Q: The target is a GNAT family N-acetyltransferase from Gammaproteobacteria: MKIETAQQTDLANIQALVADTSEHDVLPLLSEEGRQVYQEHVVGSLASTLDPKTYVSIKAELDGQLVGYASLRDGNYLTHLFVSKSSQGSGLGKALLKALLSGTENEQVTLRSSINAVSFYQKHGFVATGPEDQVHGIRFVPMSWSSNNA

The starting minibinder is: NKKKKYIATLYLLNKDEKTGIYLYLLVLEDEKGDEMFPGELVERYKGESDETFARRIAAYIREQFPDYELTIIIKN

Predicted structure:
Amino acid sequence: MKIETAQQTDLANIQALVADTSEHDVLPLLSEEGRQVYQEHVVGSLASTLDPKTYVSIKAELDGQLVGYASLRDGNYLTHLFVSKSSQGSGLGKALLKALLSGTENEQVTLRSSINAVSFYQKHGFVATGPEDQVHGIRFVPMSWSSNNA
Amino acid sequence: NKKKKYIATLYLLNKDEKTGIYLYLLVLEDEKGDEMFPGELVERYKGESDETFARRIAAYIREQFPDYELTIIIKN
Repeated sequence: MKIETAQQTDLANIQALVADTSEHDVLPLLSEEGRQVYQEHVVGSLASTLDPKTYVSIKAELDGQLVGYASLRDGNYLTHLFVSKSSQGSGLGKALLKALLSGTENEQVTLRSSINAVSFYQKHGFVATGPEDQVHGIRFVPMSWSSNNA
Repeated sequence: NKKKKYIATLYLLNKDEKTGIYLYLLVLEDEKGDEMFPGELVERYKGESDETFARRIAAYIREQFPDYELTIIIKN
């Protein structure tokens, strides 16, 4: 298992990882036209996350295959954490998260967690900063990590 | 005034006539066209006007980005 900075040459592999993850969780909810829109925007937007002026982006490889991707925008906002289905439950998500957090100079990192991921982030130093926001038809839990928790 | 400008676009992904819940992709971009976060799935209720939907989404975004100039576009 090797974690390192993601490069522009990794883009196609990162796009494949994200698309495969979405195929099981999101695409069954969508019309045929909606699937195309979703993939064009979500997969197509990953190129910008490889800009080192804005993002710290890391990949995990196992036997030469990309199995994880994570990105941190502006040093303080976790935007991506993807782990291949075959590597889920292996501790890879924890390793990617620790790598991003150890590299930041900011006192605080925030994110928006799905309900199902809250316990994962809590185990790794994040605390919920509010309840699930259901008022706006959006389901997430805002969470924060502080470097002073060390 | 030097406020940053964001454009939020809502793309229709599915109309579920049985449940009356329509699913959209929320894409929030800065002036350069870079996405601020990965696109998010948001629900719209059947019969909710574009105006009411846009106001809900604007309020949601302003909770996180209160000092930004925001434009909302709905693509049905």

A: Every structure and binding outcome here is a computed prediction, with no measurement behind it.

Q: In the binder's third strand, L41 rests against target V26 and Y38. What does L41A do?

A: The mutant ranks lower than the starting design, which stays. It has no reliably predicted binding position, so new contacts cannot be read. Alanine is probably too short to cover that hydrophobic patch.

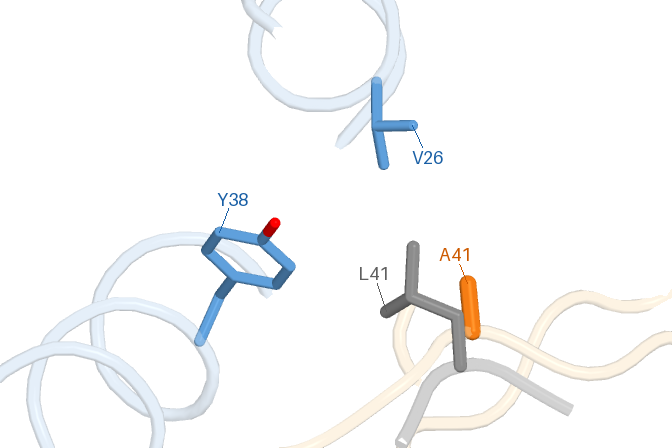
Binder replacement L41A beside target V26 and Y38, with the old side chain gray, the new one orange and target residues blue. Only one of the repeated predictions is pictured each time, with dashes for its possible hydrogen bonds; only those that persist from model to model count as bonds in the text.

Q: Binder loop residue E35 touches target S45 and makes a backbone hydrogen bond to target R73. How does E35P fare?

A: It ranks much higher and becomes the best design so far. Proline keeps those contacts and adds packing and a backbone hydrogen bond with target Y55. Binder D34 also gains contacts with Y55 and R73, though a few elsewhere disappear. Proline restricts the backbone and may hold the loop in a shape that suits this surface.

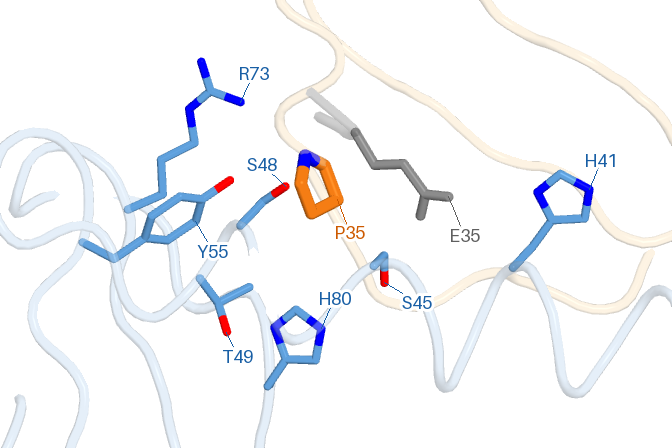
Binder E35P with target S45, Y55 and R73.

Q: Binder P35 now meets target S45, Y55 and R73, while P38 in the same loop meets target H80 and F82. What about P35K/P38F?

A: That pair ranks lower than the best design so far. K35 loses Y55, and F38 lies against target S45, T49, T79 and H80. Binder D30 loses its salt bridge to R73. Removing the prolines may loosen the loop, but neither replacement can be blamed alone.

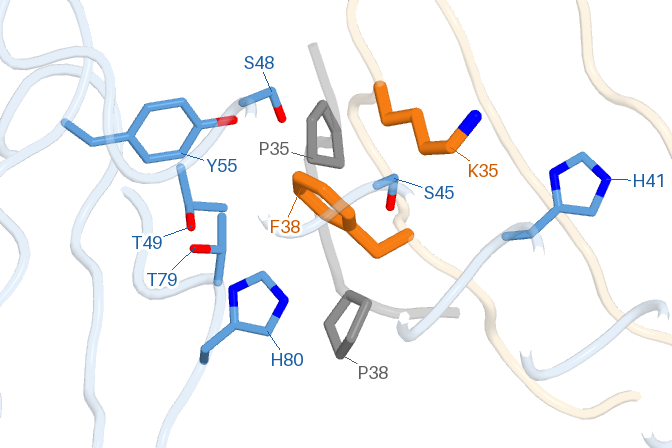
Binder P35K/P38F near target S45, Y55, T79 and H80.

Q: Binder L26, in the second strand, grazes target R112. Loop residue D34 contacts target Y55 and hydrogen-bonds through its backbone to R73. And L26A/D34E?

A: A lower rank follows. A26 has no consistent target contact. E34 keeps the backbone bond but leaves Y55 and comes near target D51. Repulsion between those acids could contribute, as could the lost bulk of leucine.

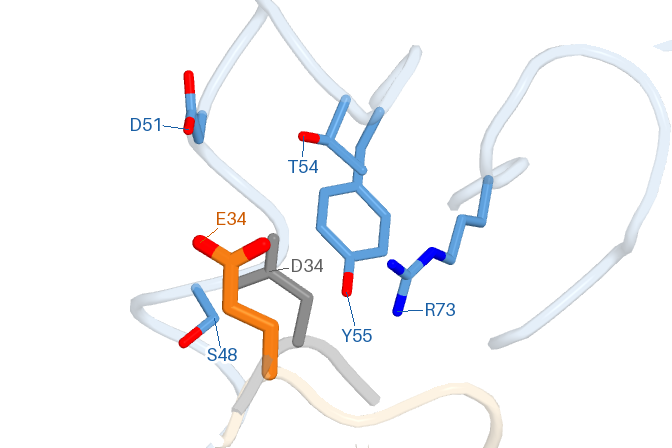
Binder D34E with target D51, Y55 and R73.

Q: Binder M36, also in that loop, lies against target R73 and Y77. What happens with M36E?

A: This mutant ranks far lower, so methionine stays. E36 forms a salt bridge with R73, but binder D30 loses its own, and binder D34 loses its contacts with Y55 and R73. In this setting, the new acid seems to compete for an arginine that is already engaged.

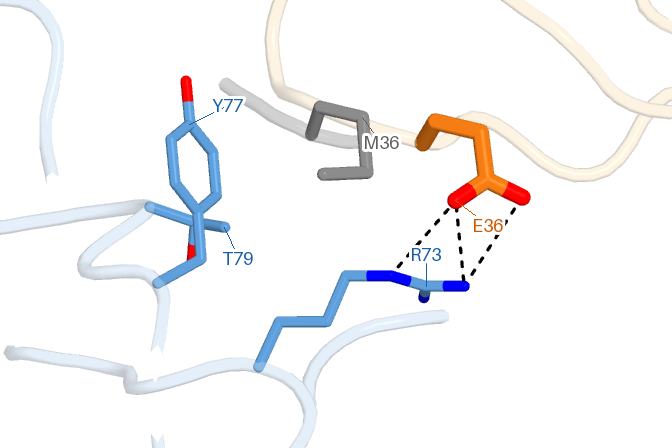
Binder M36E beside target R73 and Y77.

Q: In the third strand, binder E43 touches target G137, and their backbones share a hydrogen bond. How does E43L compare?

A: It ranks well below the best design so far. Leucine only brushes target H136 and G137, the backbone bond disappears, and binder L13 and L41 lose target Y38. Although that bond involves no side chain, glutamate may help position the strand to make it.

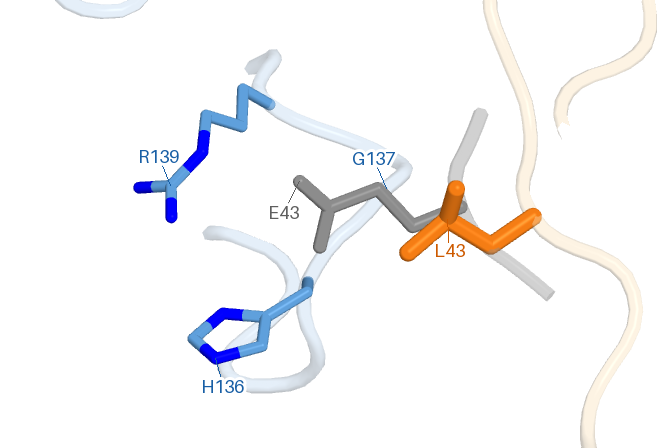
Binder E43L near target H136, G137 and R139.

Q: Take the binder's prolines again, P35 against target S45, Y55 and R73, and P38 against target H80 and F82. What does P35K/P38D give?

A: The rank is much lower. K35 hydrogen-bonds to target H41 and D38 to target S45, but binder D34 loses its hold on Y55 and R73. The new polar contacts apparently fail to make up for the prolines' packing and stiffness. Their separate effects remain unknown.

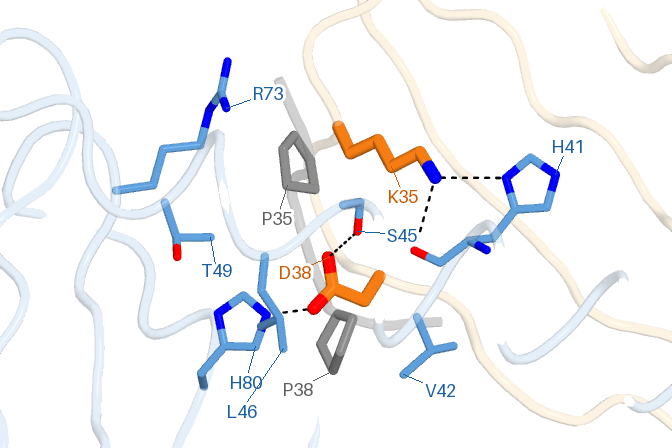
Binder P35K/P38D with target H41, S45, R73 and H80.

Q: Binder L23, in the second strand, makes only glancing contact with target L29, L30 and R139. What about L23Y?

A: Tyrosine ranks lower. It settles against L29, but binder L41 loses target Y38. The larger ring may nudge the neighboring strand, offsetting the local gain.

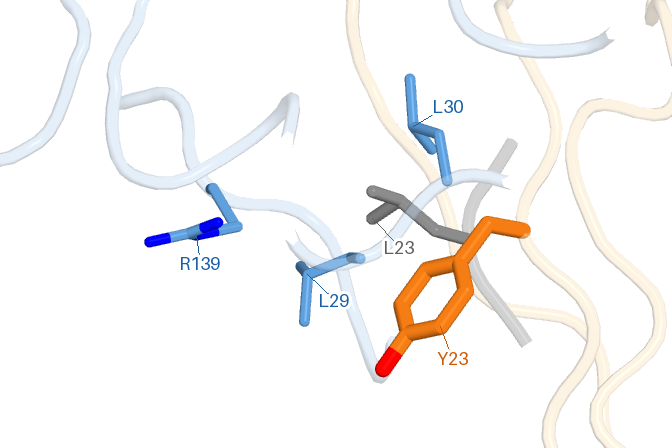
Binder L23Y beside target L29, L30 and R139.

Q: Binder D34 has its contact with target Y55 and its backbone bond to target R73. How does D34N do?

A: It too ranks lower. Asparagine preserves those interactions, while binder P35 loses target S45. The contacts explain little here, though the negative charge may be useful so close to R73.

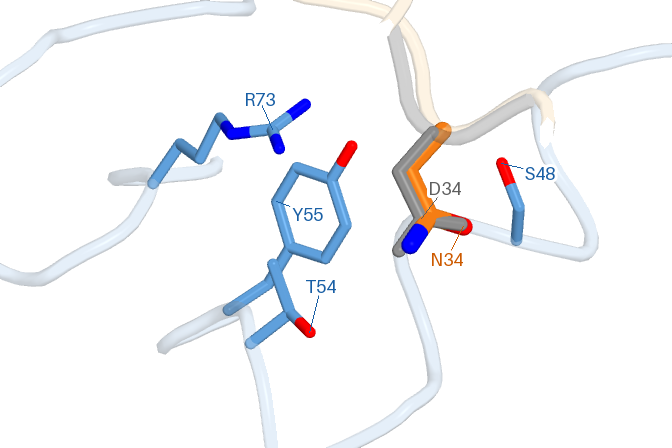
Binder D34N with target Y55 and R73.

Q: Binder loop residue D30 lies against target R73 and forms a salt bridge with it. What is the effect of D30A?

A: The mutant ranks far lower. Alanine makes no lasting target contact, and binder D34, P35 and P38 lose target Y55, S45 and F82, respectively. That spread suggests the salt bridge anchors the whole loop.

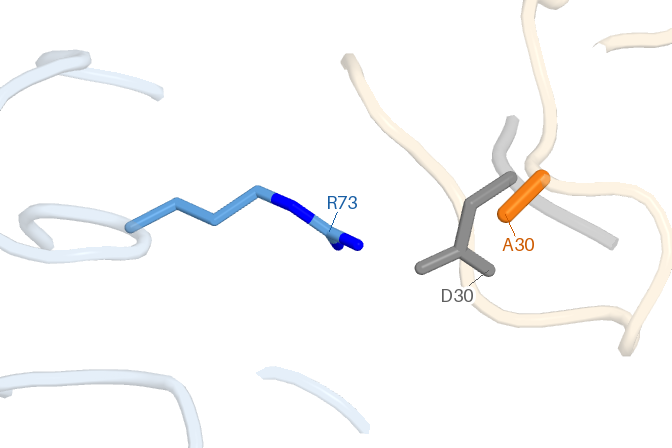
Binder D30A beside target R73.

Q: Binder L12, in the first strand, has no regular target contact, and loop residue F37 leans on target R112. How does L12F/F37G turn out?

A: It ranks higher, and both replacements join E35P in the best design so far. F12 grazes target V37, while G37 lightly touches target Y77, T79, H80 and R112. Binder L23, L26 and L28 gain target R139, F140 and R112, respectively, though some other contacts go. Removing the ring at 37 may let the binder settle differently, but F12 could also be responsible.

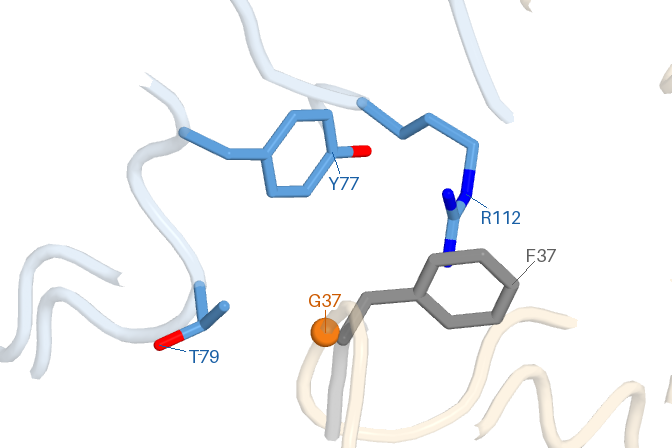
Binder F37G near target Y77, T79 and R112.

Q: On the binder's helix, Y60 sits against target I138, F140 and P142. What does Y60F change?

A: The rank is about the same, and tyrosine stays. Phenylalanine keeps those contacts and adds target P131. The ring seems to do the work on this hydrophobic patch, with little need for the hydroxyl.

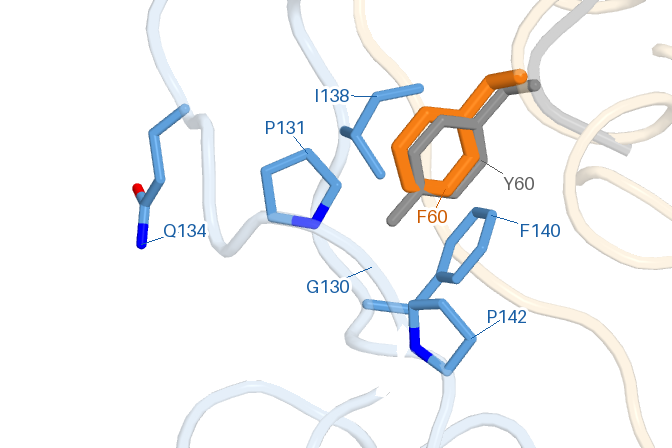
Binder Y60F with target P131, I138, F140 and P142.

Q: Binder E40, in the third strand, contacts target F140 and forms a salt bridge with target R112. What about E40R?

A: Reversing the charge ranks much lower, and the binder cannot be placed with confidence. The likely cause is that an attraction to R112 becomes a repulsion.

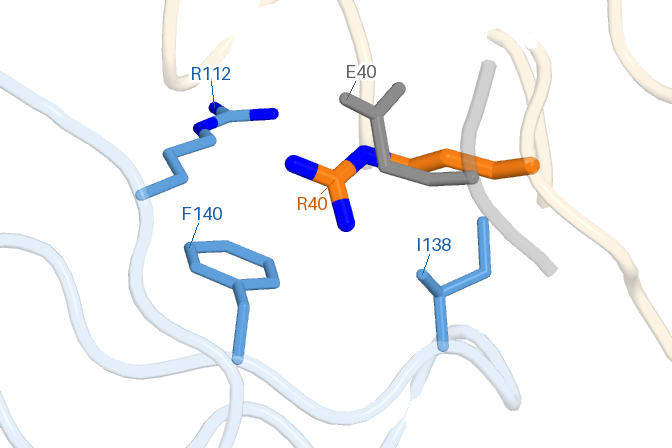
Binder E40R beside target R112 and F140.

Q: Binder M36 still touches target R73 and Y77, and now has a backbone hydrogen bond to target R112. How does M36E fare in this design?

A: Here it ranks higher and is carried forward. E36 keeps Y77 and the backbone bond, and its salt bridge goes to R112, leaving binder D30 paired with R73. Binder Y45 gains target G137, and binder F65 gains R112. The earlier M36E mutant lacked L12F/F37G, so that pair probably lets the acid reach a more suitable partner.

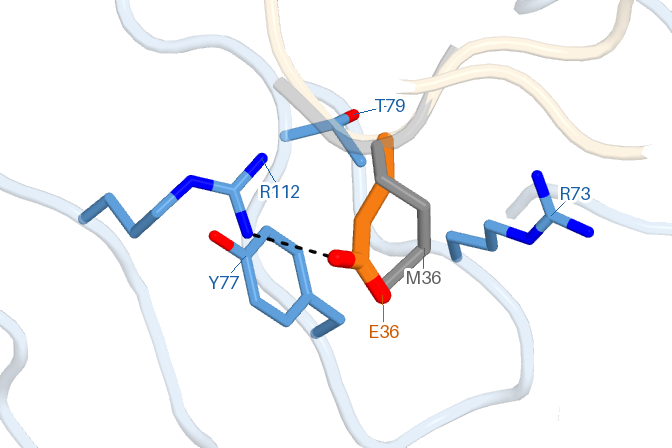
Binder M36E with target R73, Y77 and R112.

Q: In the first strand, binder L13 nestles among target L30, G34, V37 and Y38, with a backbone hydrogen bond to target S31. And L13F?

A: Phenylalanine ranks far lower and leaves no dependable model of the complex. The pocket probably fits leucine too closely to accept a broad, rigid ring.

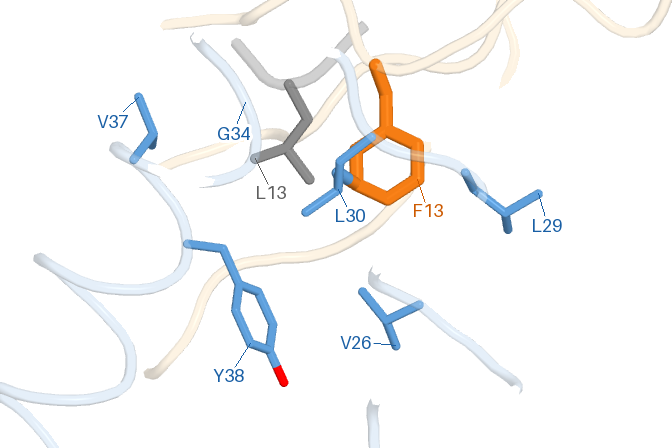
Binder L13F among target L30, G34, V37 and Y38.

Q: Binder E43 now has a salt bridge to target R139 as well as its backbone bond to G137. Binder Q64, on the helix, touches target P142. What does E43L/Q64K do?

A: It ranks far below the best design so far, and how it would sit on the target is uncertain. Leucine cannot form the salt bridge, and E43L alone already ranked much lower in an earlier design. It is the likelier cause, but lysine's share is unknown.

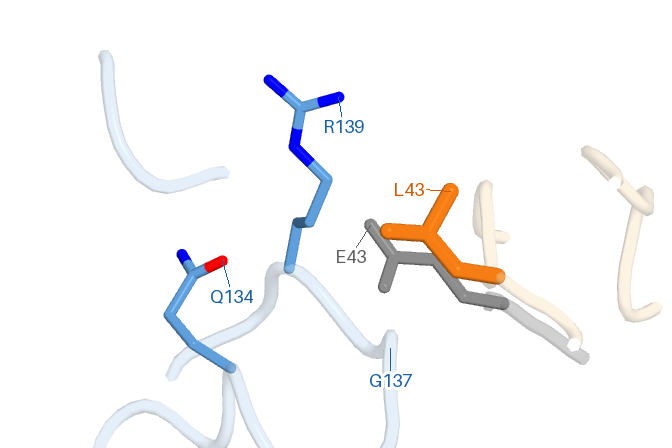
Binder E43L near target G137 and R139.

Q: Binder G37 skims target S45, T79 and H80. Binder loop residue Y45 rests on target H136 and G137 and hydrogen-bonds to their backbone. What about G37N/Y45Q?

A: The pair ranks much lower. N37 only brushes target T79, H80 and R112, and Q45 retains just a faint contact with target V135. Binder E36 loses its backbone bond to R112. Either the loss of tyrosine's grip or the loss of glycine's backbone freedom could explain the drop.

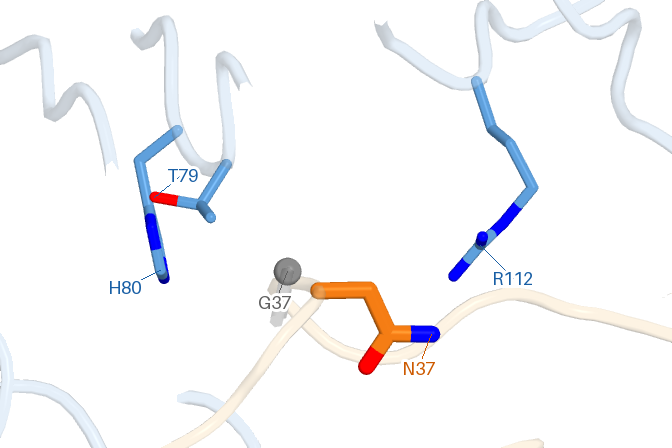
Binder G37N with target T79, H80 and R112.

Q: Which design is best overall?

A: The one carrying L12F/E35P/M36E/F37G, which ranks far higher than the start and has a confidently predicted interface: NKKKKYIATLYFLNKDEKTGIYLYLLVLEDEKGDPEGPGELVERYKGESDETFARRIAAYIREQFPDYELTIIIKN

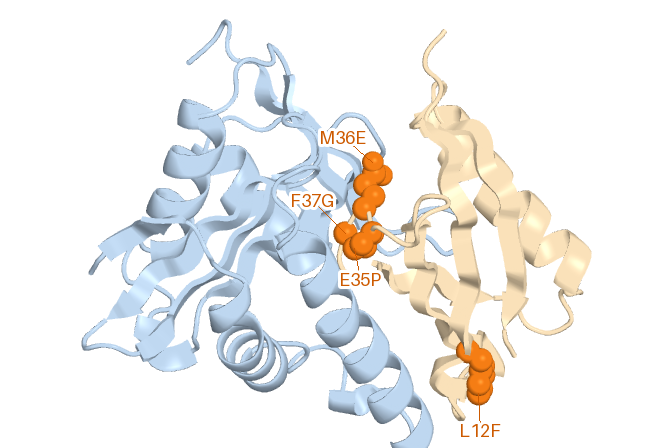
The whole final complex, with the target pale blue, the binder pale orange and side chains that differ from the start as orange spheres.

Q: What does this target want from a binder?

A: The predictions favor acids matched to the target's arginines: binder D30 with R73, E40 with R112, and E43 with R139, alongside its backbone bond to G137. Glutamate at binder 36 is favored alongside F12 and G37, where it reaches R112, but disfavored where it takes R73 from D30.

They also favor leucine at binder 13, against target L30, V37 and Y38, and at 41, near target V26. Binder 60 accepts tyrosine or phenylalanine against target I138 and F140. In the loop, aspartate at 34 and proline at 35 suit the surface around target Y55 and R73. Support for the binder's F12, G37, P38 and Y45 comes only from combined replacements.

The predictions argue against larger rings at binder 13 or 23, alanine at 30 or 41, a positive charge at 40 and leucine at 43. A new contact is worth little in these models if it displaces the ones that hold the binder in place.